Substitutions in a minibinder against a bacterial SMI1/KNR4 family protein

Target, an SMI1/KNR4 family protein: MLNNKIITFLKERNCWYEDESIEYREALSKLNIDMKSDFIQFYLHVEEGPAFYSSRKEIYQLGWFLVNTDLLKNLYSVNKSLGLTNDYIPLDNFEGENRFFYNTQTEEVVHLILGKEKEIKKWNSFPKFIEWYFNI

Starting minibinder, 63 residues: MPPLPDDPDELVELAREHAGDLEVIRAVYAKVREVVKDRKLRYALFKILYDEYEEAKEAEAAR

Co-folded model of the target and the binder:
Amino acid sequence: MLNNKIITFLKERNCWYEDESIEYREALSKLNIDMKSDFIQFYLHVEEGPAFYSSRKEIYQLGWFLVNTDLLKNLYSVNKSLGLTNDYIPLDNFEGENRFFYNTQTEEVVHLILGKEKEIKKWNSFPKFIEWYFNI
Amino acid sequence: MPPLPDDPDELVELAREHAGDLEVIRAVYAKVREVVKDRKLRYALFKILYDEYEEAKEAEAAR
């Protein structure tokens, strides 16, 4: 469950909706992820457009992209070249050097930097990543 | 950048006039988030604007 600090922030940002999106639920259910997880619940209730924006980087509204684009067909297209299994779900587009992935087995988020020697950063949970992403 | 209109139809027209200009398209997206609060209406507008957004991102990447 997303904590109250995050939900309060999202309500103040006017992107939290009490009713979940049925279309996004159907699309997200194809990913073999616990539908009660904080990851899934975030995309069912939180939306401000096709993407989210902050001082960090644009990240998908994953439900929107699964419904409205070919993302599902290409979901794992870069995983092998990055040394990732298909347990990793991309959180952003494939533009630029910075990439963020959610690990469905550990519930961690990892940060990879392409094309350069780089330390991998991670967050122990999706809510921790969201707190970092929005500076909550 | 000059102030953007509040009217959703004018925002769509502006985005189409400036397709390929990422600064303008991002400003239009921000304005829609500011003035349109209803989830279904936001979704419909962003779906209309998505082609201009993708064109703007492709143009920026080509520079």
């Amino acid at each position: 469950m997303l904590n109250n600090k995050i939900i309060t922030f999202l309500k103040e940002r006017n992107c939290w909706y009490e009713d979940e999106s049925i279309e996004y639920r159907e699309a997200l259910s194809k990913l073999n992820i616990d539908m009660k997880s904080d990851f899934i619940q975030f995309y069912l209730h939180v939306e401000e457009g096709p993407a989210f924006y902050s001082s960090r980087k644009e990240i998908y509204q994953l439900g929107w992209f699964l419904v409205n684009t070919d993302l599902l067909k290409n979901l794992y297209s870069v995983n092998k070249s990055l040394g990732l299994t298909n347990d990793y779900i991309p959180l952003d587009n494939f533009e630029g050097e910075n990439r963020f992935f959610y690990n469905t087995q550990t519930e961690e988020v990892v940060h990879l930097i392409l094309g350069k020697e780089k330390e991998i950063k991670k967050w122990n949970s999706f809510p921790k990543f969201i707190e970092w992403y929005f500076n909550i | 950048m000059p102030p953007l209109p509040d009217d959703p139809d004018e925002l769509v027209e502006l985005a189409r006039e400036h397709a390929g200009d990422l600064e303008v398209i991002r400003a239009v997206y921000a304005k829609v988030r500011e003035v349109v609060k209803d989830r279904k209406l936001r979704y419909a507008l962003f779906k209309i604007l998505y082609d201009e957004y993708e064109e703007a991102k492709e143009a920026e990447a080509a520079r």

The site included a target loop around N14 and Y17, the acidic residues E47, E48, E58 and E95, and a more hydrophobic patch at P50 and W64. The binder faced it with helices 2 and 3 and their connecting loop. All complexes were modeled, and all binding outcomes were predicted from them rather than measured. Each variant was compared with its parent, the best design up to that point.

F46Y added a hydroxyl to a helix 3 ring that lay against target E48, G49 and P50. The variant outperformed the starting design in silico and became the parent. Y46 still touched E48 and G49, while binder R33 gained a hydrogen bond to the backbone of target R13, so the benefit may have been indirect.

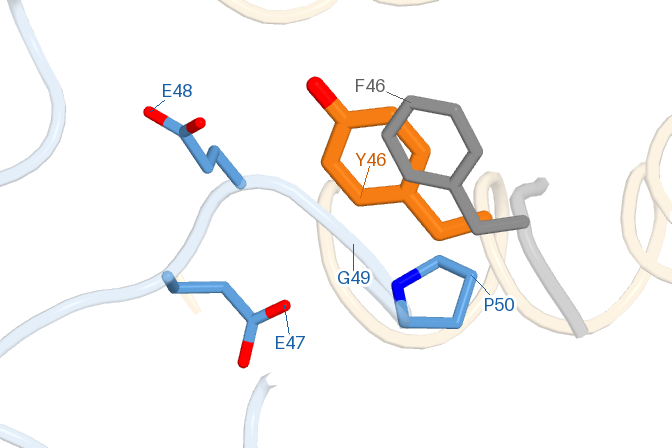
F46Y beside target E47, E48, G49 and P50, with the old side chain gray, the new one orange and target residues blue. Each close-up shows one of several predicted models, with close polar atoms joined by dashes; the text follows the consensus of the predictions, so the two can differ.

Y29Q replaced a helix 2 tyrosine resting on target P50 and Y53. In silico, it outperformed the parent, and it was carried forward. Q29 hydrogen-bonded to target Y53, suggesting that a polar amide suited this spot better than a bulky ring.

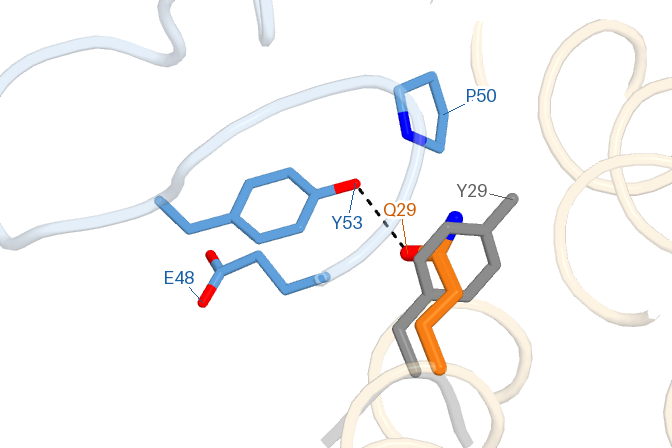
Y29Q with target E48, P50 and Y53.

R33H altered a helix 2 arginine that formed a salt bridge with target E48 and hydrogen-bonded to the R13 backbone. It underperformed the parent by a wide margin in silico. H33 bonded to the backbone of target R13 and N14 and touched E48, but the salt bridge was gone. The shorter, mostly neutral histidine probably could not replace that charge pairing.

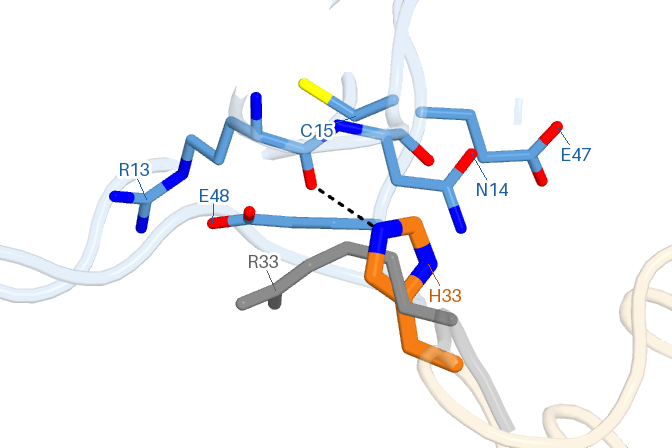
R33H with target R13, N14, C15 and E48.

K57E reversed the charge of a helix 3 lysine paired with target E58. The variant strongly underperformed in silico. E57 lost the salt bridge and sat near target E95, likely exchanging attraction for repulsion.

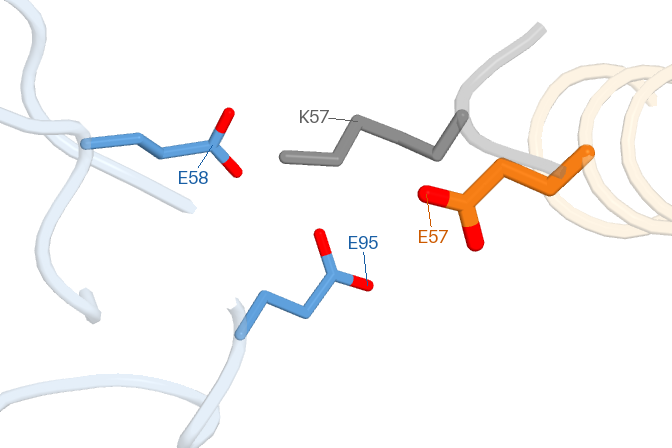
K57E with target E58 and E95.

R33H and K57E were combined with Y43A. Besides the partners of target E48 and E58, this replaced a helix 3 tyrosine that touched target Y24, E47 and W64 and hydrogen-bonded to N68. In silico, the combination greatly underperformed the parent. Both salt bridges disappeared, and A43 bonded to target W64 through its backbone. R33H and K57E had each been costly alone, so the effect of Y43A could not be separated.

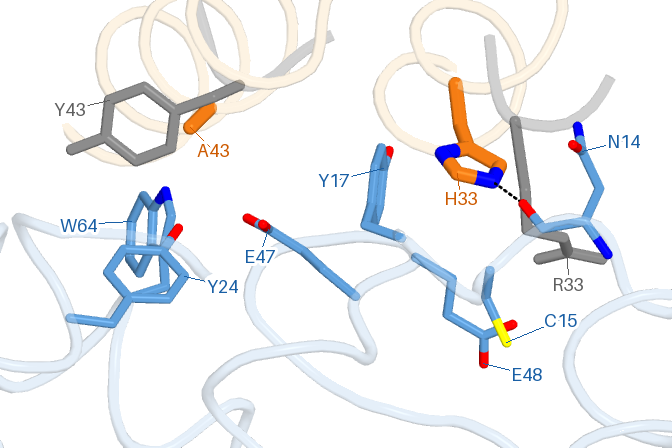
R33H and Y43A with target N14, Y24, E48 and W64.

Y50W enlarged a helix 3 ring seated against target P50 and W64. It underperformed heavily in silico, and the binder could not be placed reliably on the target. The indole may have been too large for this patch.

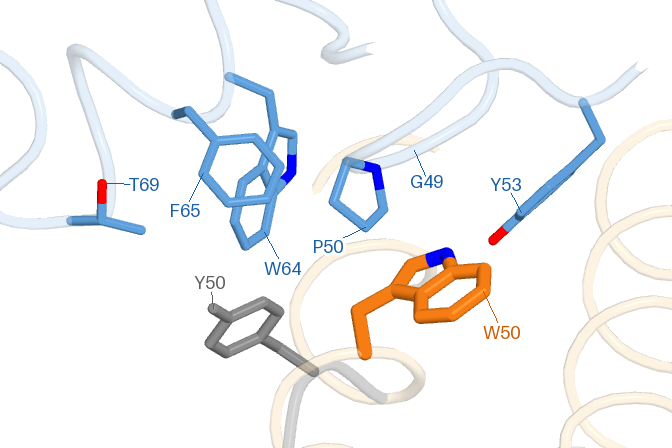
Y50W overlaid on the parent's pose, near target P50, W64, F65 and T69.

R39E changed a helix 3 arginine that touched target Y17, S21 and H45, formed a salt bridge with E47, and hydrogen-bonded to the backbone of D19, L44 and V46. The variant markedly underperformed in silico, with no dependable binding geometry. Glutamate cannot donate those hydrogen bonds and was probably repelled by E47.

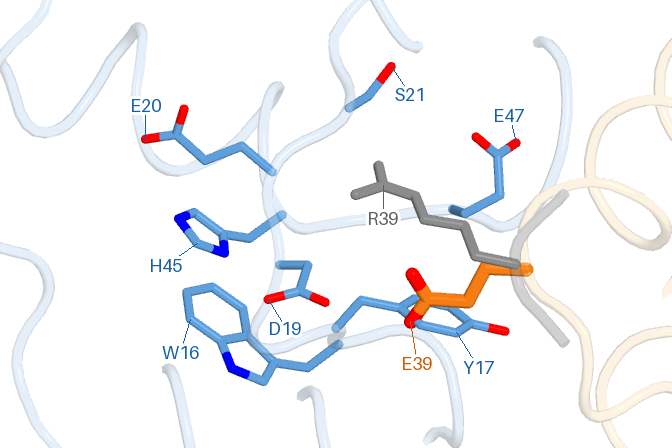
R39E overlaid on the parent's pose, near target Y17, D19, H45 and E47.

R39K put lysine into the same network of backbone bonds and charge pairing. This too underperformed by a large margin in silico and left the binder's placement uncertain. Positive charge alone appeared insufficient, perhaps because arginine's broad guanidinium group can span carbonyls that a single amine cannot.

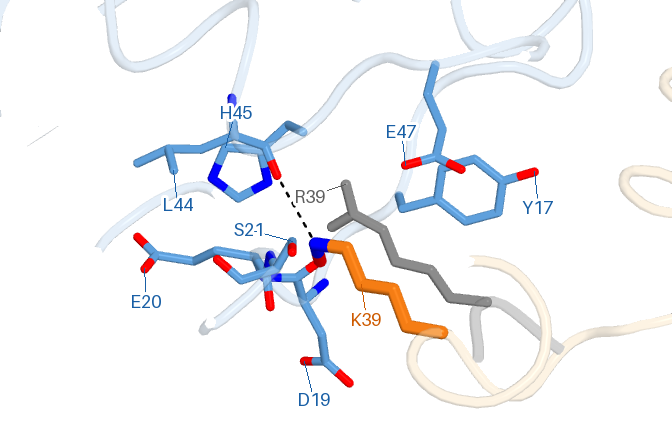
R39K with target Y17, D19, L44 and E47.

E34R, V36A and K37I altered the end of helix 2 and the adjoining loop. E34 and V36 only grazed target N14 and Y17, respectively, while the K37 backbone bonded to Y17. Together they greatly underperformed the parent in silico. I37 kept the backbone bond and R34 and A36 contacted N14, but binder R26 lost its hold on target Y53 and E58. That shift may have mattered, although no single substitution could be blamed.

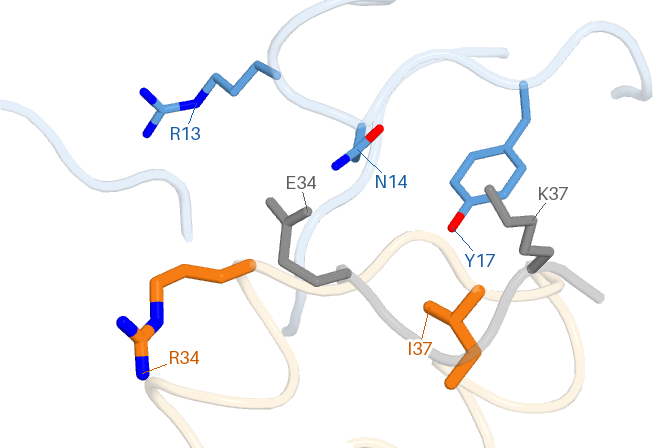
K37I and E34R with target R13, N14 and Y17.

R33Y placed an aromatic ring where arginine had linked target E48 and the R13 backbone. In silico, it underperformed severely and gave no reliable complex. As with histidine, the loss of a flexible, positive side chain was a plausible cause.

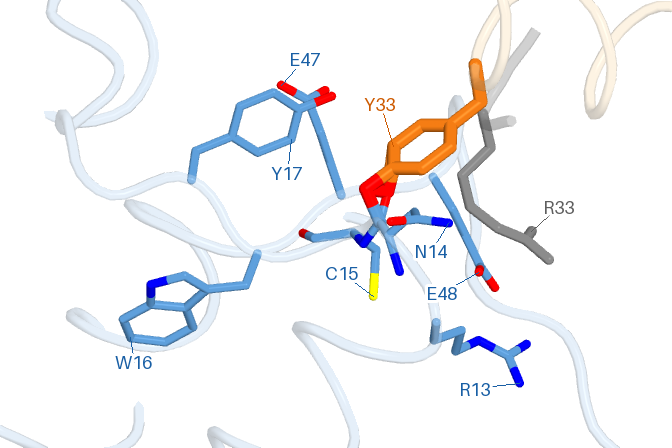
R33Y with target R13, N14, C15 and E48.

K47M removed the charge from a helix 3 residue lying against target N68. The variant strongly underperformed in silico, and its position on the target was unresolved. The modest contact with N68 did not explain so large an effect.

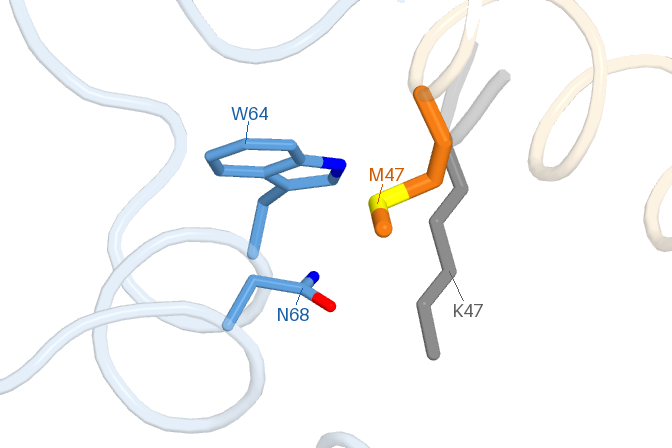
K47M with target W64 and N68.

D38N neutralized a loop aspartate that only brushed target Y17. It underperformed the parent by a wide margin in silico. N38 made no persistent target contact, and binder R33 traded its bond to the target R13 backbone for one to the E48 backbone. Direct contacts offered little explanation, though aspartate may have stabilized the start of helix 3.

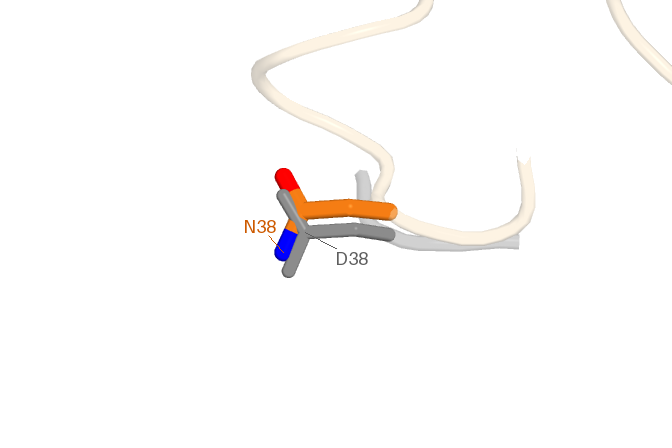
D38N, with no target residue near enough to be drawn.

R26F replaced a helix 2 arginine that leaned on target Y53 and formed a salt bridge with E58. In silico, this variant underperformed heavily, without a trustworthy docked arrangement. Phenylalanine might still pack against a tyrosine, but presumably could not make up for the lost charge pair.

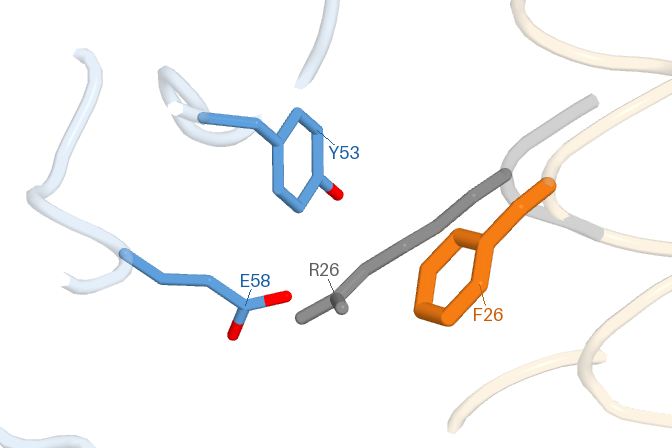
R26F with target Y53 and E58.

Y46F removed the hydroxyl from the ring covering target E48 and G49, restoring the starting residue. The reversion underperformed in silico. F46 touched G49 and P50 instead, binder R33 lost its bond to the target R13 backbone, and binder R26 lost its salt bridge. This again suggested that tyrosine helped position other interface residues.

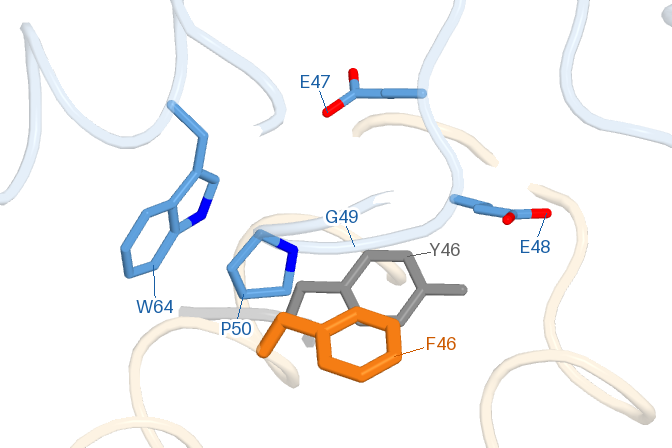
Y46F with target E48, G49, P50 and W64.

A30K, R42K and Y43A were introduced together. A30, in helix 2, had no lasting target contact. In helix 3, R42 hydrogen-bonded to target Y17 and the backbone of N14 and E47, while Y43 contacted target Y24, E47, W64 and N68. The variant outperformed the parent in silico, and all three substitutions were retained. K30 made no stable contact, K42 kept the bonds to N14 and Y17, and the A43 backbone bonded to W64. Binder R39 now reached target Y24 and the backbone of target Y43, giving up its D19 bond, and binder Y46 reached W64. Removing the ring at binder position 43 may have made room for these neighbors, but no substitution's contribution was isolated.

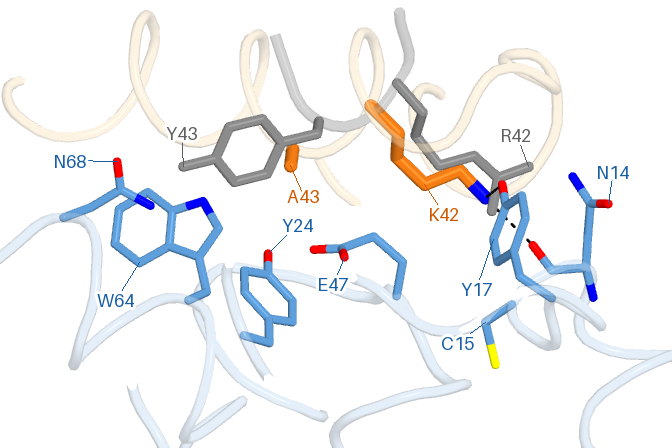
R42K and Y43A with target N14, Y17, Y24, E47, W64 and N68.

R33P, Y46M and Y53E were made in this new parent. R33 had paired with target E48, Y46 had covered E48 through P50 and W64, and binder Y53, in helix 3, had touched P50 and hydrogen-bonded to E58. In silico, the set greatly underperformed. P33 formed no salt bridge, M46 retained only E48 and G49, and E53 bonded to target Y53 but lay near the like-charged E58. Lost contacts, repulsion and helix distortion by proline could all have contributed.

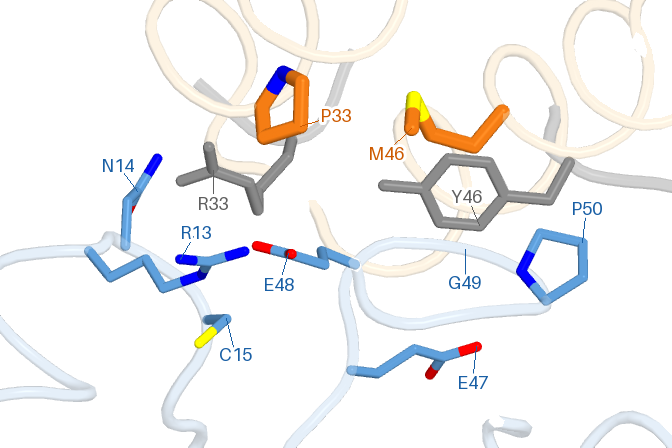
R33P and Y46M with target N14, E48, G49 and P50.

R39L, A43M and K57E changed three helix 3 residues, which had respectively engaged target E47 and nearby backbone, bonded to W64, and paired with E58. The variant underperformed by a large margin in silico, and no credible binding mode emerged. Leucine cannot reproduce arginine's polar network and K57E had been costly alone, so either could account for the result. The role of A43M remained unknown.

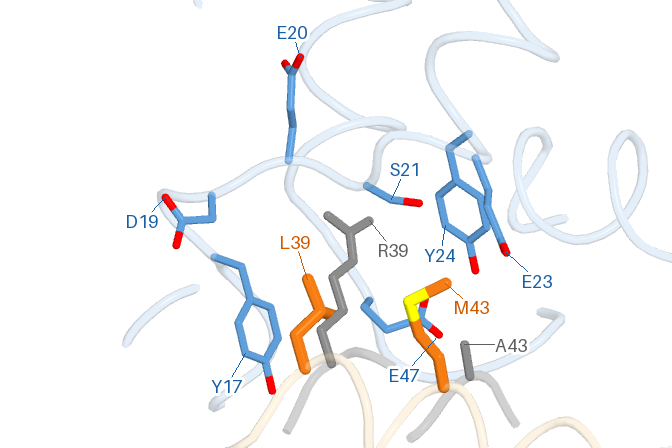
R39L and A43M with target Y17, D19, S21, Y24 and E47.

The best design carried Y29Q, A30K, R42K, Y43A and F46Y, and it far outperformed the starting design in silico, with a confidently modeled interface.

Final sequence: MPPLPDDPDELVELAREHAGDLEVIRAVQKKVREVVKDRKLKAALYKILYDEYEEAKEAEAAR

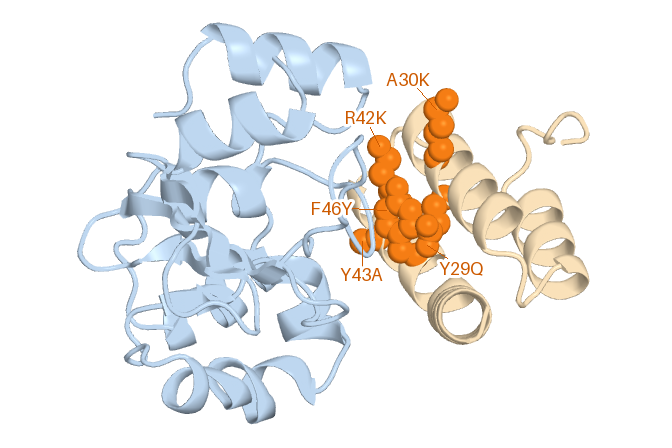
The final complex, with the target pale blue, the binder pale orange and side chains that differ from the start as orange spheres.

Overall, the predictions favored positive side chains facing the target's glutamates, arranged around an aromatic center. Binder position 39 called specifically for arginine, which joined target E47 to nearby backbone groups. Binder R33 paired with target E48, and binder R26 and K57 with E58. Tyrosines at binder positions 46 and 50 covered target P50 and W64, while glutamine at 29 supplied a hydrogen bond to target Y53. Binder D38 and K47 were worth keeping for less evident reasons, and K30, K42 and A43 were favored only as a group. The predictions argued against acidic residues near target E47, E58 or E95, rings in place of the salt-bridging arginines, and tryptophan at binder position 50.